A lone cysteine, set among leucines and alanines on a helix, marked the binding site on the target, a tail assembly chaperone E/41/14-like protein from Pseudomonadota. The starting design was a 90-residue minibinder that met this surface with two helices.

Target sequence: METNMDTQNAFQHTLETPIQRGDQTISSITLRKPSVQTLRGLSLGSLVQMDVDSISKLLPRISSPTLTAGEIAALDPADLLALCAGISNFFLTRAQRESLPG

Starting binder sequence: DEEEEEEEELLLLKILLPLQLISLYRLFAKLFRKKVREEAAAAAAAGGEEEAEEESRRKIRRFFRRGQRILSKQFSLYKSILEERERAAQ

Predicted complex (target, then binder):
Amino acid sequence: METNMDTQNAFQHTLETPIQRGDQTISSITLRKPSVQTLRGLSLGSLVQMDVDSISKLLPRISSPTLTAGEIAALDPADLLALCAGISNFFLTRAQRESLPG
Amino acid sequence: DEEEEEEEELLLLKILLPLQLISLYRLFAKLFRKKVREEAAAAAAAGGEEEAEEESRRKIRRFFRRGQRILSKQFSLYKSILEERERAAQ
């Protein structure tokens, strides 16, 4: 049976600058596709425009391991850009499938 | 009505995909400027020695190449999506 790792439902990223958590080193982040409930209180327009404050609020809700606000603020810029690209793919696929005039 | 909805969807994608790519490019440009400032500060903190300055230049080039790869991947993805939808519409 083929692995059911759907890239449209999850996005894996290997960090340029691993995150230190005491004795643990986090080298990889997986983002889950956000649900409607996960997006509560966030502006979809701001997320689509890659507003860093909005992205920073979303990341703890969808990351595995769950990132703290401090860890997000300290991310290497290349890692942040890669995560933002992954998030944009989640929103693009949703808009593509659910954006019917109505 | 079904045909009109497909045309509207394709037009939306033709507008949405470039806008998202522009947003990612703007973010990349912002982060690139931040990276340059951070590496300049790091080189100054290390005394401005040639080895420290070369290390900073290497990190900036690595960031630039990585950002280009990310954006190129997104462009290719968006192009593939549009090509598939145009083929399906024929």

All structures here were modeled, so every effect on binding should be read as a prediction, not a measurement. At each step a script made replacements in the parent sequence, meaning the best design up to that point.

## Step 1: L27F+L31F

On binder helix 1, L27 lay against target L81 and the cysteine, C84, while L31 met target P77 and L81. Variant L27F+L31F behaved as a severely compromised binder in the prediction and was dropped. No reliable bound arrangement emerged, perhaps because two aromatic rings were too bulky for the space the leucines had filled.

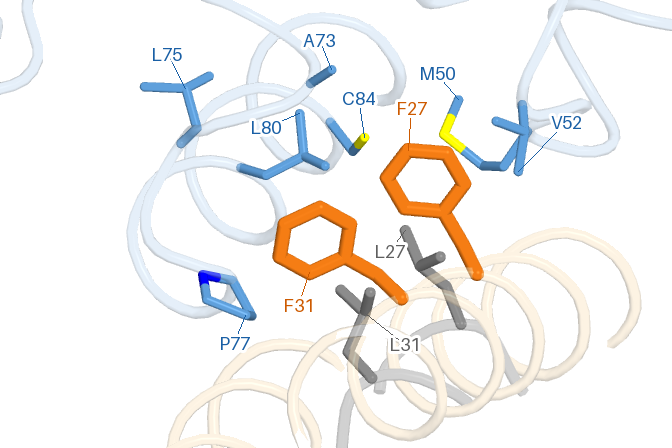
L27F+L31F near target M50, P77, L80 and C84, with old side chains in gray, new ones in orange and target residues in blue. The close-ups each come from a single predicted structure, whose polar contacts are dashed; the description keeps to bonds found in a majority of the models.

## Step 2: R33P+R69E

Neither R33 on binder helix 1 nor R69 on helix 2 had a lasting contact with the target. Binding was computed for R33P+R69E, and the result was a gain over the parent sequence, so both replacements were carried forward.

The new residues also stayed off the target, but binder L24, L27 and L31 gained contacts with target L81, M50 and L80, respectively. Proline tends to bend a helix and may have adjusted the fit, although neither replacement was tested alone.

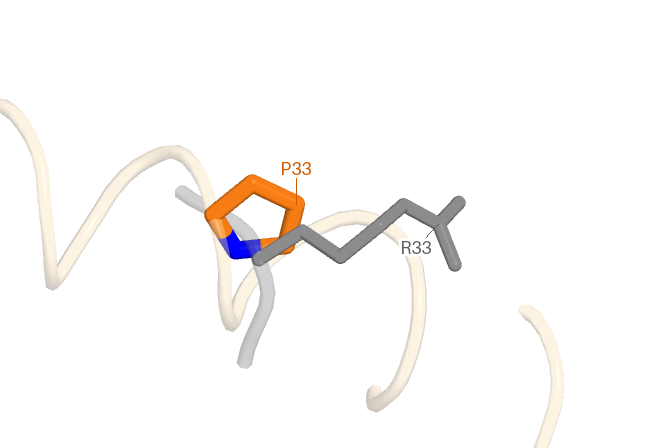
R33P, with no target residue near enough to be drawn.

## Step 3: F28G+F63H

F28 on binder helix 1 rested on target L81, and F63 on helix 2 covered target P77 and A78. In terms of predicted binding, F28G+F63H was a large setback from the parent sequence. The variant could not be placed with any certainty and was discarded. Removing one ring and making the other polar probably stripped too much hydrophobic surface from this end of the site.

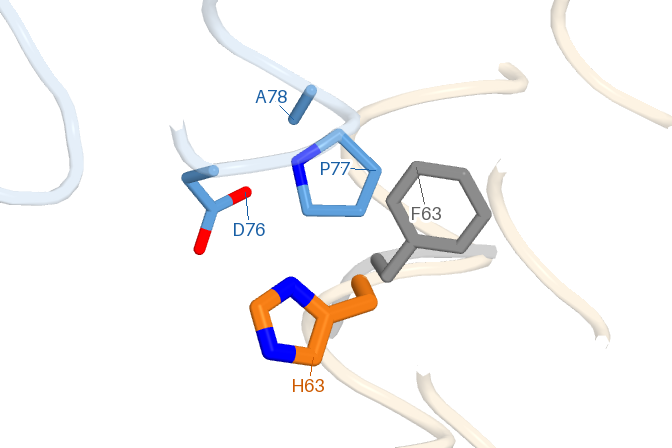
F63H beside target D76, P77 and A78.

## Step 4: E38R+R85I

E38 on binder helix 1 only grazed target P77, as R85 on helix 2 did target Q96. With E38R+R85I in place, predicted binding fell sharply, and the parent sequence stood. The model found no convincing complex, a result that such light contacts did not explain.

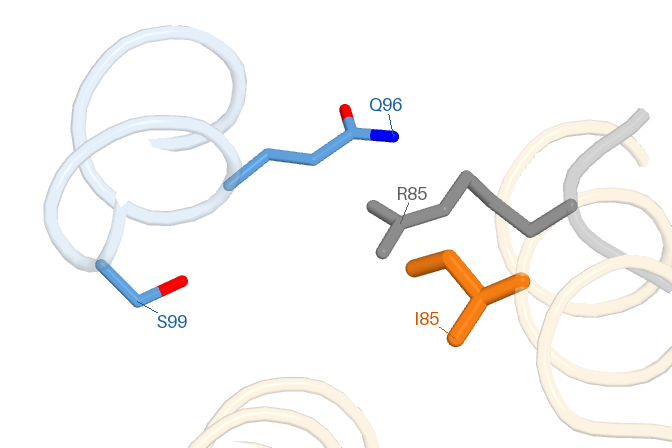
R85I beside target Q96 and S99.

## Step 5: K35A+Y78F

K35 on binder helix 1 formed a salt bridge with target D76 and touched P77. Y78 on helix 2 hydrogen-bonded to target S88 and leaned on L92. Variant K35A+Y78F behaved as a much poorer binder in the model and was set aside.

Its placement was uncertain. Alanine lacks the charge and phenylalanine the hydroxyl, so the pair plausibly removed a polar anchor from each end of the interface.

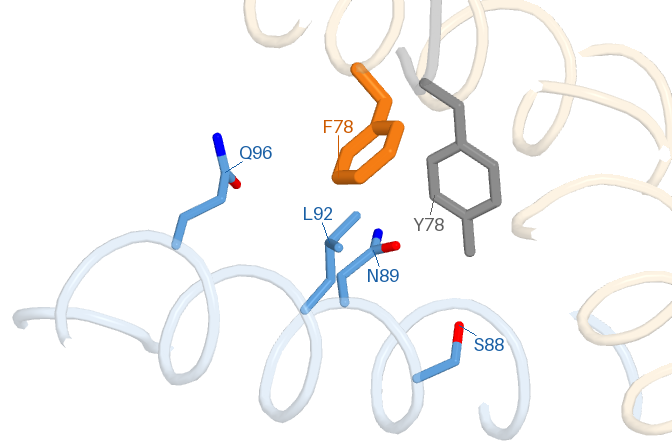
Y78F, overlaid on the earlier design's pose, near target S88, N89 and L92.

## Step 6: L17M+L77F

L17 on binder helix 1 sat against target L92, while L77 on helix 2 brushed target N89. When binding was modeled for L17M+L77F, the result was a heavy loss relative to the parent sequence, which was retained.

Neither new residue held a contact, and the binder shifted. Its F32, R62 and F63 picked up target P77, D76 and L81, while its L24, L27 and F28 let go of target A85, C84 and L81. The new contacts apparently could not replace that central packing.

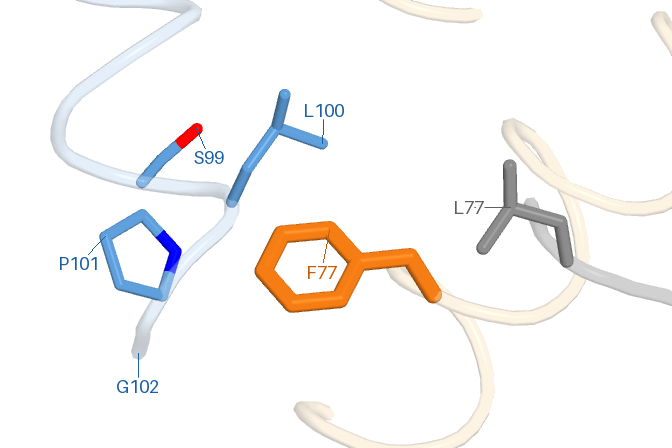
L77F near target S99, L100, P101 and G102, with the old binder overlaid on the new pose.

## Step 7: E6K+S23G

On binder helix 1, E6 had no regular partner, and S23 touched target Q49. In terms of computed binding, E6K+S23G was a move backward and was not kept. K6 remained free, and G23 only skimmed target V48, Q49 and M50. Glycine may have cost both packing and helix stability, though the charge reversal could also have contributed.

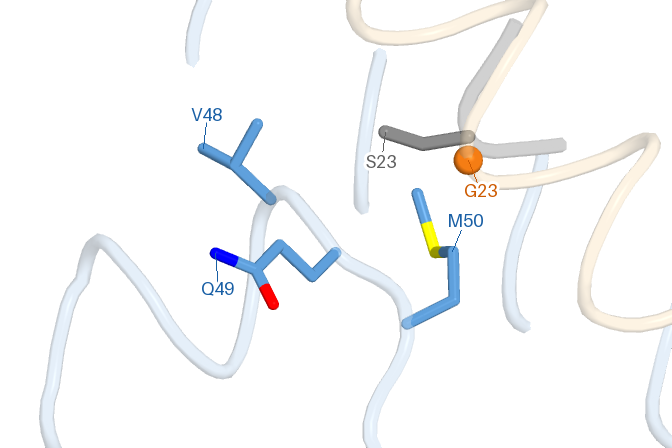
S23G beside target V48, Q49 and M50.

## Step 8: E38I+Q74L

Binder E38 lay at the fringe of target P77, whereas Q74 on helix 2 rested on target A85 and hydrogen-bonded to N89. With E38I+Q74L in place, expected binding dropped steeply, and the pair was rejected.

No dependable complex was obtained. Leucine's side chain could not supply glutamine's hydrogen bond, a plausible cause, but step 4 had also replaced E38 with a similar result.

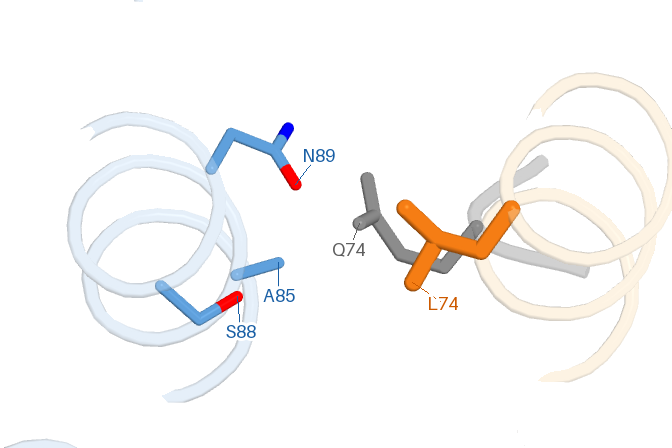
Q74L, overlaid on the earlier design's pose, beside target A85, S88 and N89.

## Step 9: Q20M+K73T

Q20 on binder helix 1 made only glancing contact with target V48, M50, S88 and L92, and K73 on helix 2 had no steady partner. Variant Q20M+K73T behaved as an improved binder in the prediction and became the parent sequence.

M20 nestled against target V48, M50, S88 and F91. Binder L16 and L19 also reached target V48, and S23 reached target M50, although L24 lost target L81. Flexible, nonpolar methionine probably suited this largely hydrophobic patch better than an amide, but its effect was not separated from that of K73T.

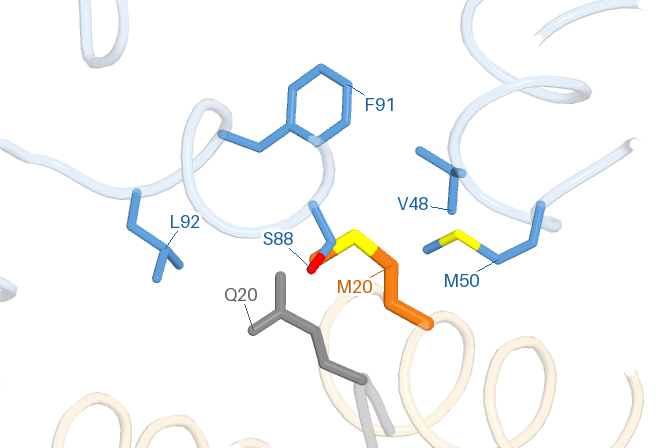
Q20M among target V48, M50, S88, F91 and L92.

## Step 10: L19V+I70Y

L19 on binder helix 1 now touched target V48, and I70 on helix 2 fitted against target L81 and A82. Binding was computed for L19V+I70Y, and the result was a large loss, leaving the parent sequence unchanged. The variant had no well-defined position on the target. Tyrosine may have crowded the target helix, while the shorter valine may have fallen short of its partner.

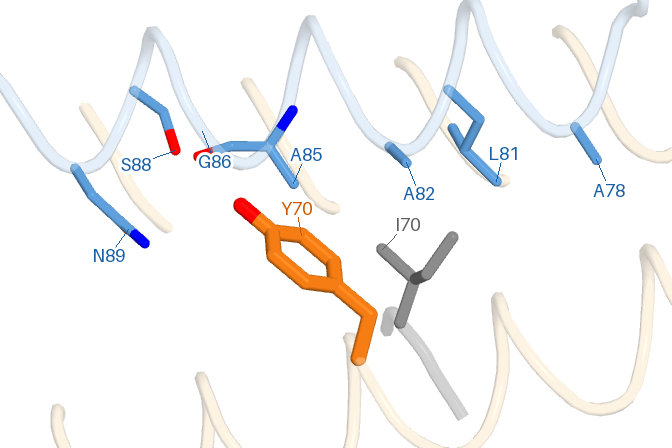
I70Y, overlaid on the earlier design's pose, near target A78, L81, A82 and A85.

## Step 11: R66K+I81V

On binder helix 2, R66 formed a salt bridge with target E16, and I81 contacted target L92, Q96 and L100. In terms of predicted binding, R66K+I81V was an improvement over the parent sequence, and both replacements were adopted. K66 only brushed target E16 and A78, and V81 scarcely reached target L92. These thinner contacts did not account for the gain.

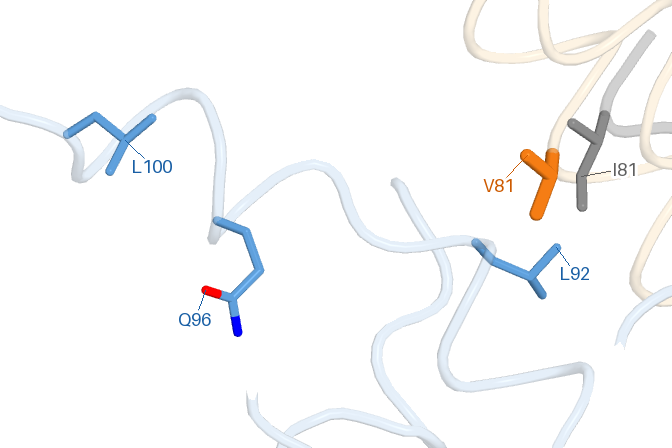
I81V beside target L92, Q96 and L100.

## Step 12: L19T+K35H

On binder helix 1, L19 still met target V48, while K35 by now only grazed target D76 and P77. With L19T+K35H in place, modeled binding fell a long way, and the variant was dropped.

Neither new residue kept a contact, and the binder moved. Its L16 and M20 left target V48, and its E9 lost a salt bridge to target R94, despite new packing on target L92, L81 and P77. Together with step 10, this suggested that position 19 needed leucine's nonpolar reach, though each test included a second replacement.

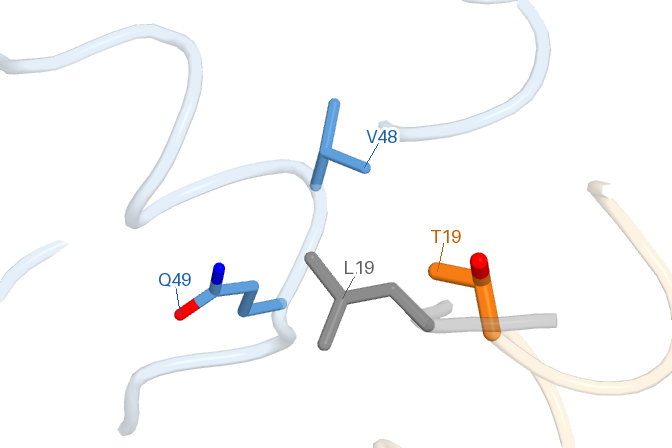
L19T beside target V48 and Q49.

## Step 13: E5D+L24F

E5, near the start of binder helix 1, lightly touched target R94 and R97, while L24 sat centrally among target M50, C84 and A85. Variant E5D+L24F behaved as a far weaker binder in the prediction and was discarded.

F24 lay on target L81 and A85 in a displaced complex. Binder F63 and I70 found new partners, but M20 lost target M50, I70 lost target A82 and Q74 lost target A85. The ring was probably too large for the space beside the cysteine.

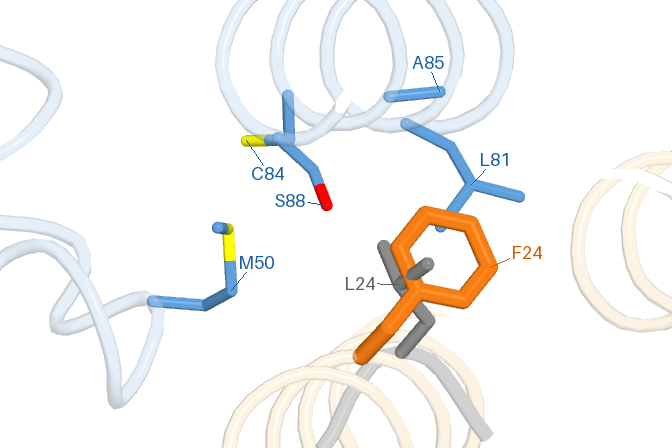
L24F among target M50, L81, C84, A85 and S88.

## Step 14: E5Y+F63V

Binder E5 lay at the edge of target R94 and R97, and F63 covered target P77 and A78. When binding was modeled for E5Y+F63V, the result was a loss, so the parent sequence stayed.

Y5 found no stable partner. V63 touched target D76 and A78, while binder F32 took up target P77. As in step 3, phenylalanine seemed the better cover for the proline, though it was not tested in isolation.

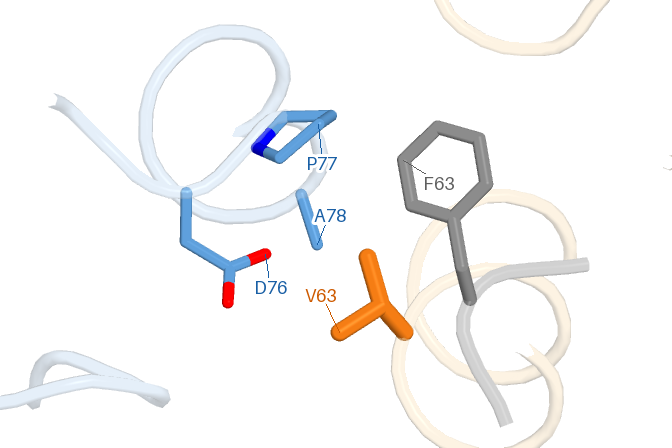
F63V beside target D76, P77 and A78.

## Step 15: E8K+R62K

E8 on binder helix 1 made no sustained contact, and R62 on helix 2 paired with target E16. In terms of expected binding, E8K+R62K was neither a gain nor a loss, and it was not adopted. K8 stayed free, K62 preserved the salt bridge, and binder K66 formed another to target E16. Either positive side chain appeared adequate at position 62.

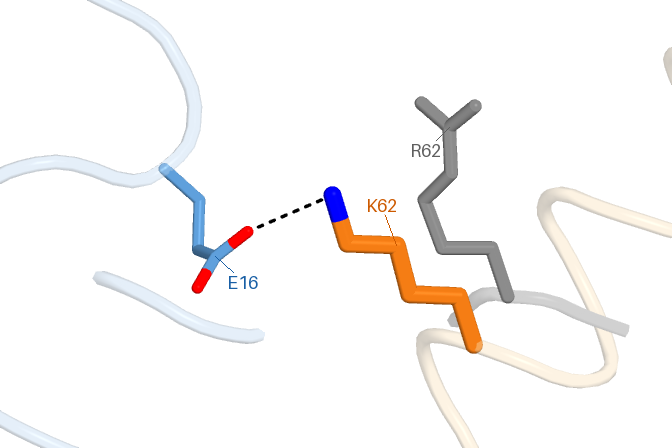
R62K beside target E16.

## Step 16: L77M+Y78F

On binder helix 2, L77 and Y78 both leaned on target L92, and Y78 hydrogen-bonded to target S88. With L77M+Y78F in place, predicted binding fell, and the parent sequence was kept.

M77 moved to target N89, while F78 held target L92 without the hydrogen bond. Binder S23 gained a hydrogen bond to the backbone of target V48, evidently too little to compensate. The missing hydroxyl was a likely factor, as in step 5, but so was the lost leucine packing.

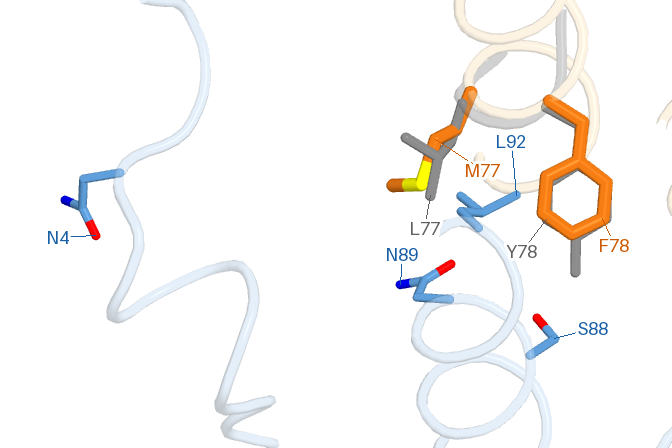
L77M+Y78F near target N4, S88, N89 and L92.

## Step 17: K66R+E84A

On binder helix 2, K66 skimmed target E16 and A78, and E84 lay against target T3 and hydrogen-bonded to it. Variant K66R+E84A behaved in the model as a binder equivalent to the parent sequence, which remained in place.

R66 restored the salt bridge to target E16, whereas A84 gave up target T3 and only grazed S99 and L100. The effects may have canceled, or both may have been small.

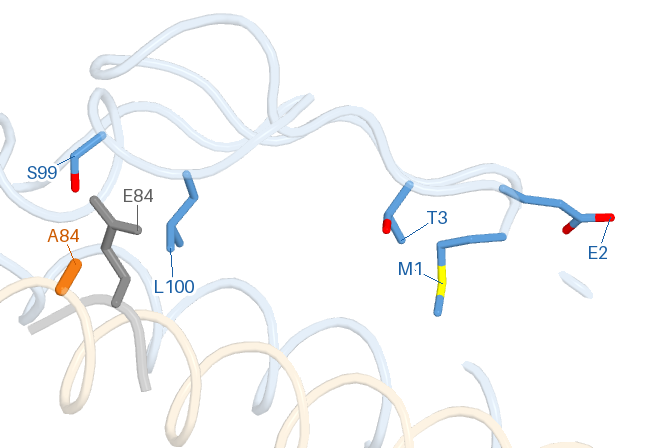
E84A near target M1, E2, T3, S99 and L100.

## The resulting design

The best design came from step 11 and carried Q20M+R33P+R66K+R69E+K73T+I81V. It was predicted to bind far better than the starting design, and its interface was modeled with confidence.

Final binder sequence: DEEEEEEEELLLLKILLPLMLISLYRLFAKLFPKKVREEAAAAAAAGGEEEAEEESRRKIRRFFRKGQEILSTQFSLYKSVLEERERAAQ

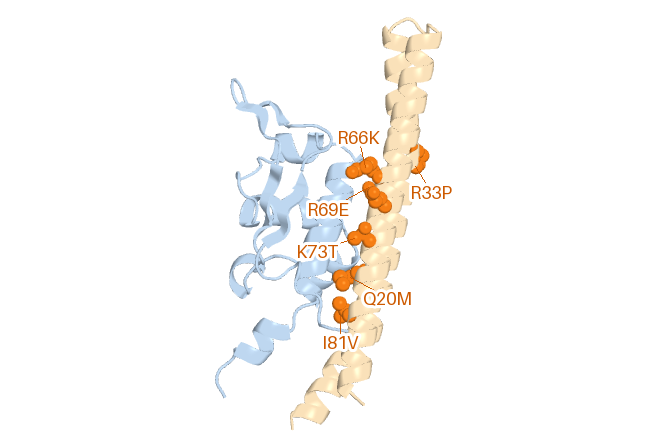
The final complex, with the target in pale blue, the binder in pale orange and side chains that differ from the start as orange spheres.

## What the target favored

The predictions favored a closely fitted hydrophobic face. On binder helix 1, that meant leucines at 24, 27 and 31 and phenylalanine at 28, covering target M50, P77, L81, C84 and A85. Methionine at 20 suited the patch around target V48 and F91, flanked by binder L16 and L19 on V48 and L17 on target L92. On helix 2, the preferred residues were F63 over target P77 and A78, and I70 against target L81 and A82.

Around this core, the favored design kept binder Q74 and Y78 as hydrogen-bonding partners for the target's S88 and N89 patch, a positive residue at 62 facing target E16, and E9 facing target R94.

Because replacements came in pairs, these preferences remained inferences. The predictions argued against putting aromatic rings in place of the central leucines or I70, shrinking the side chains at 19, 23, 28 or 63, and removing the polar groups at 74 and 78.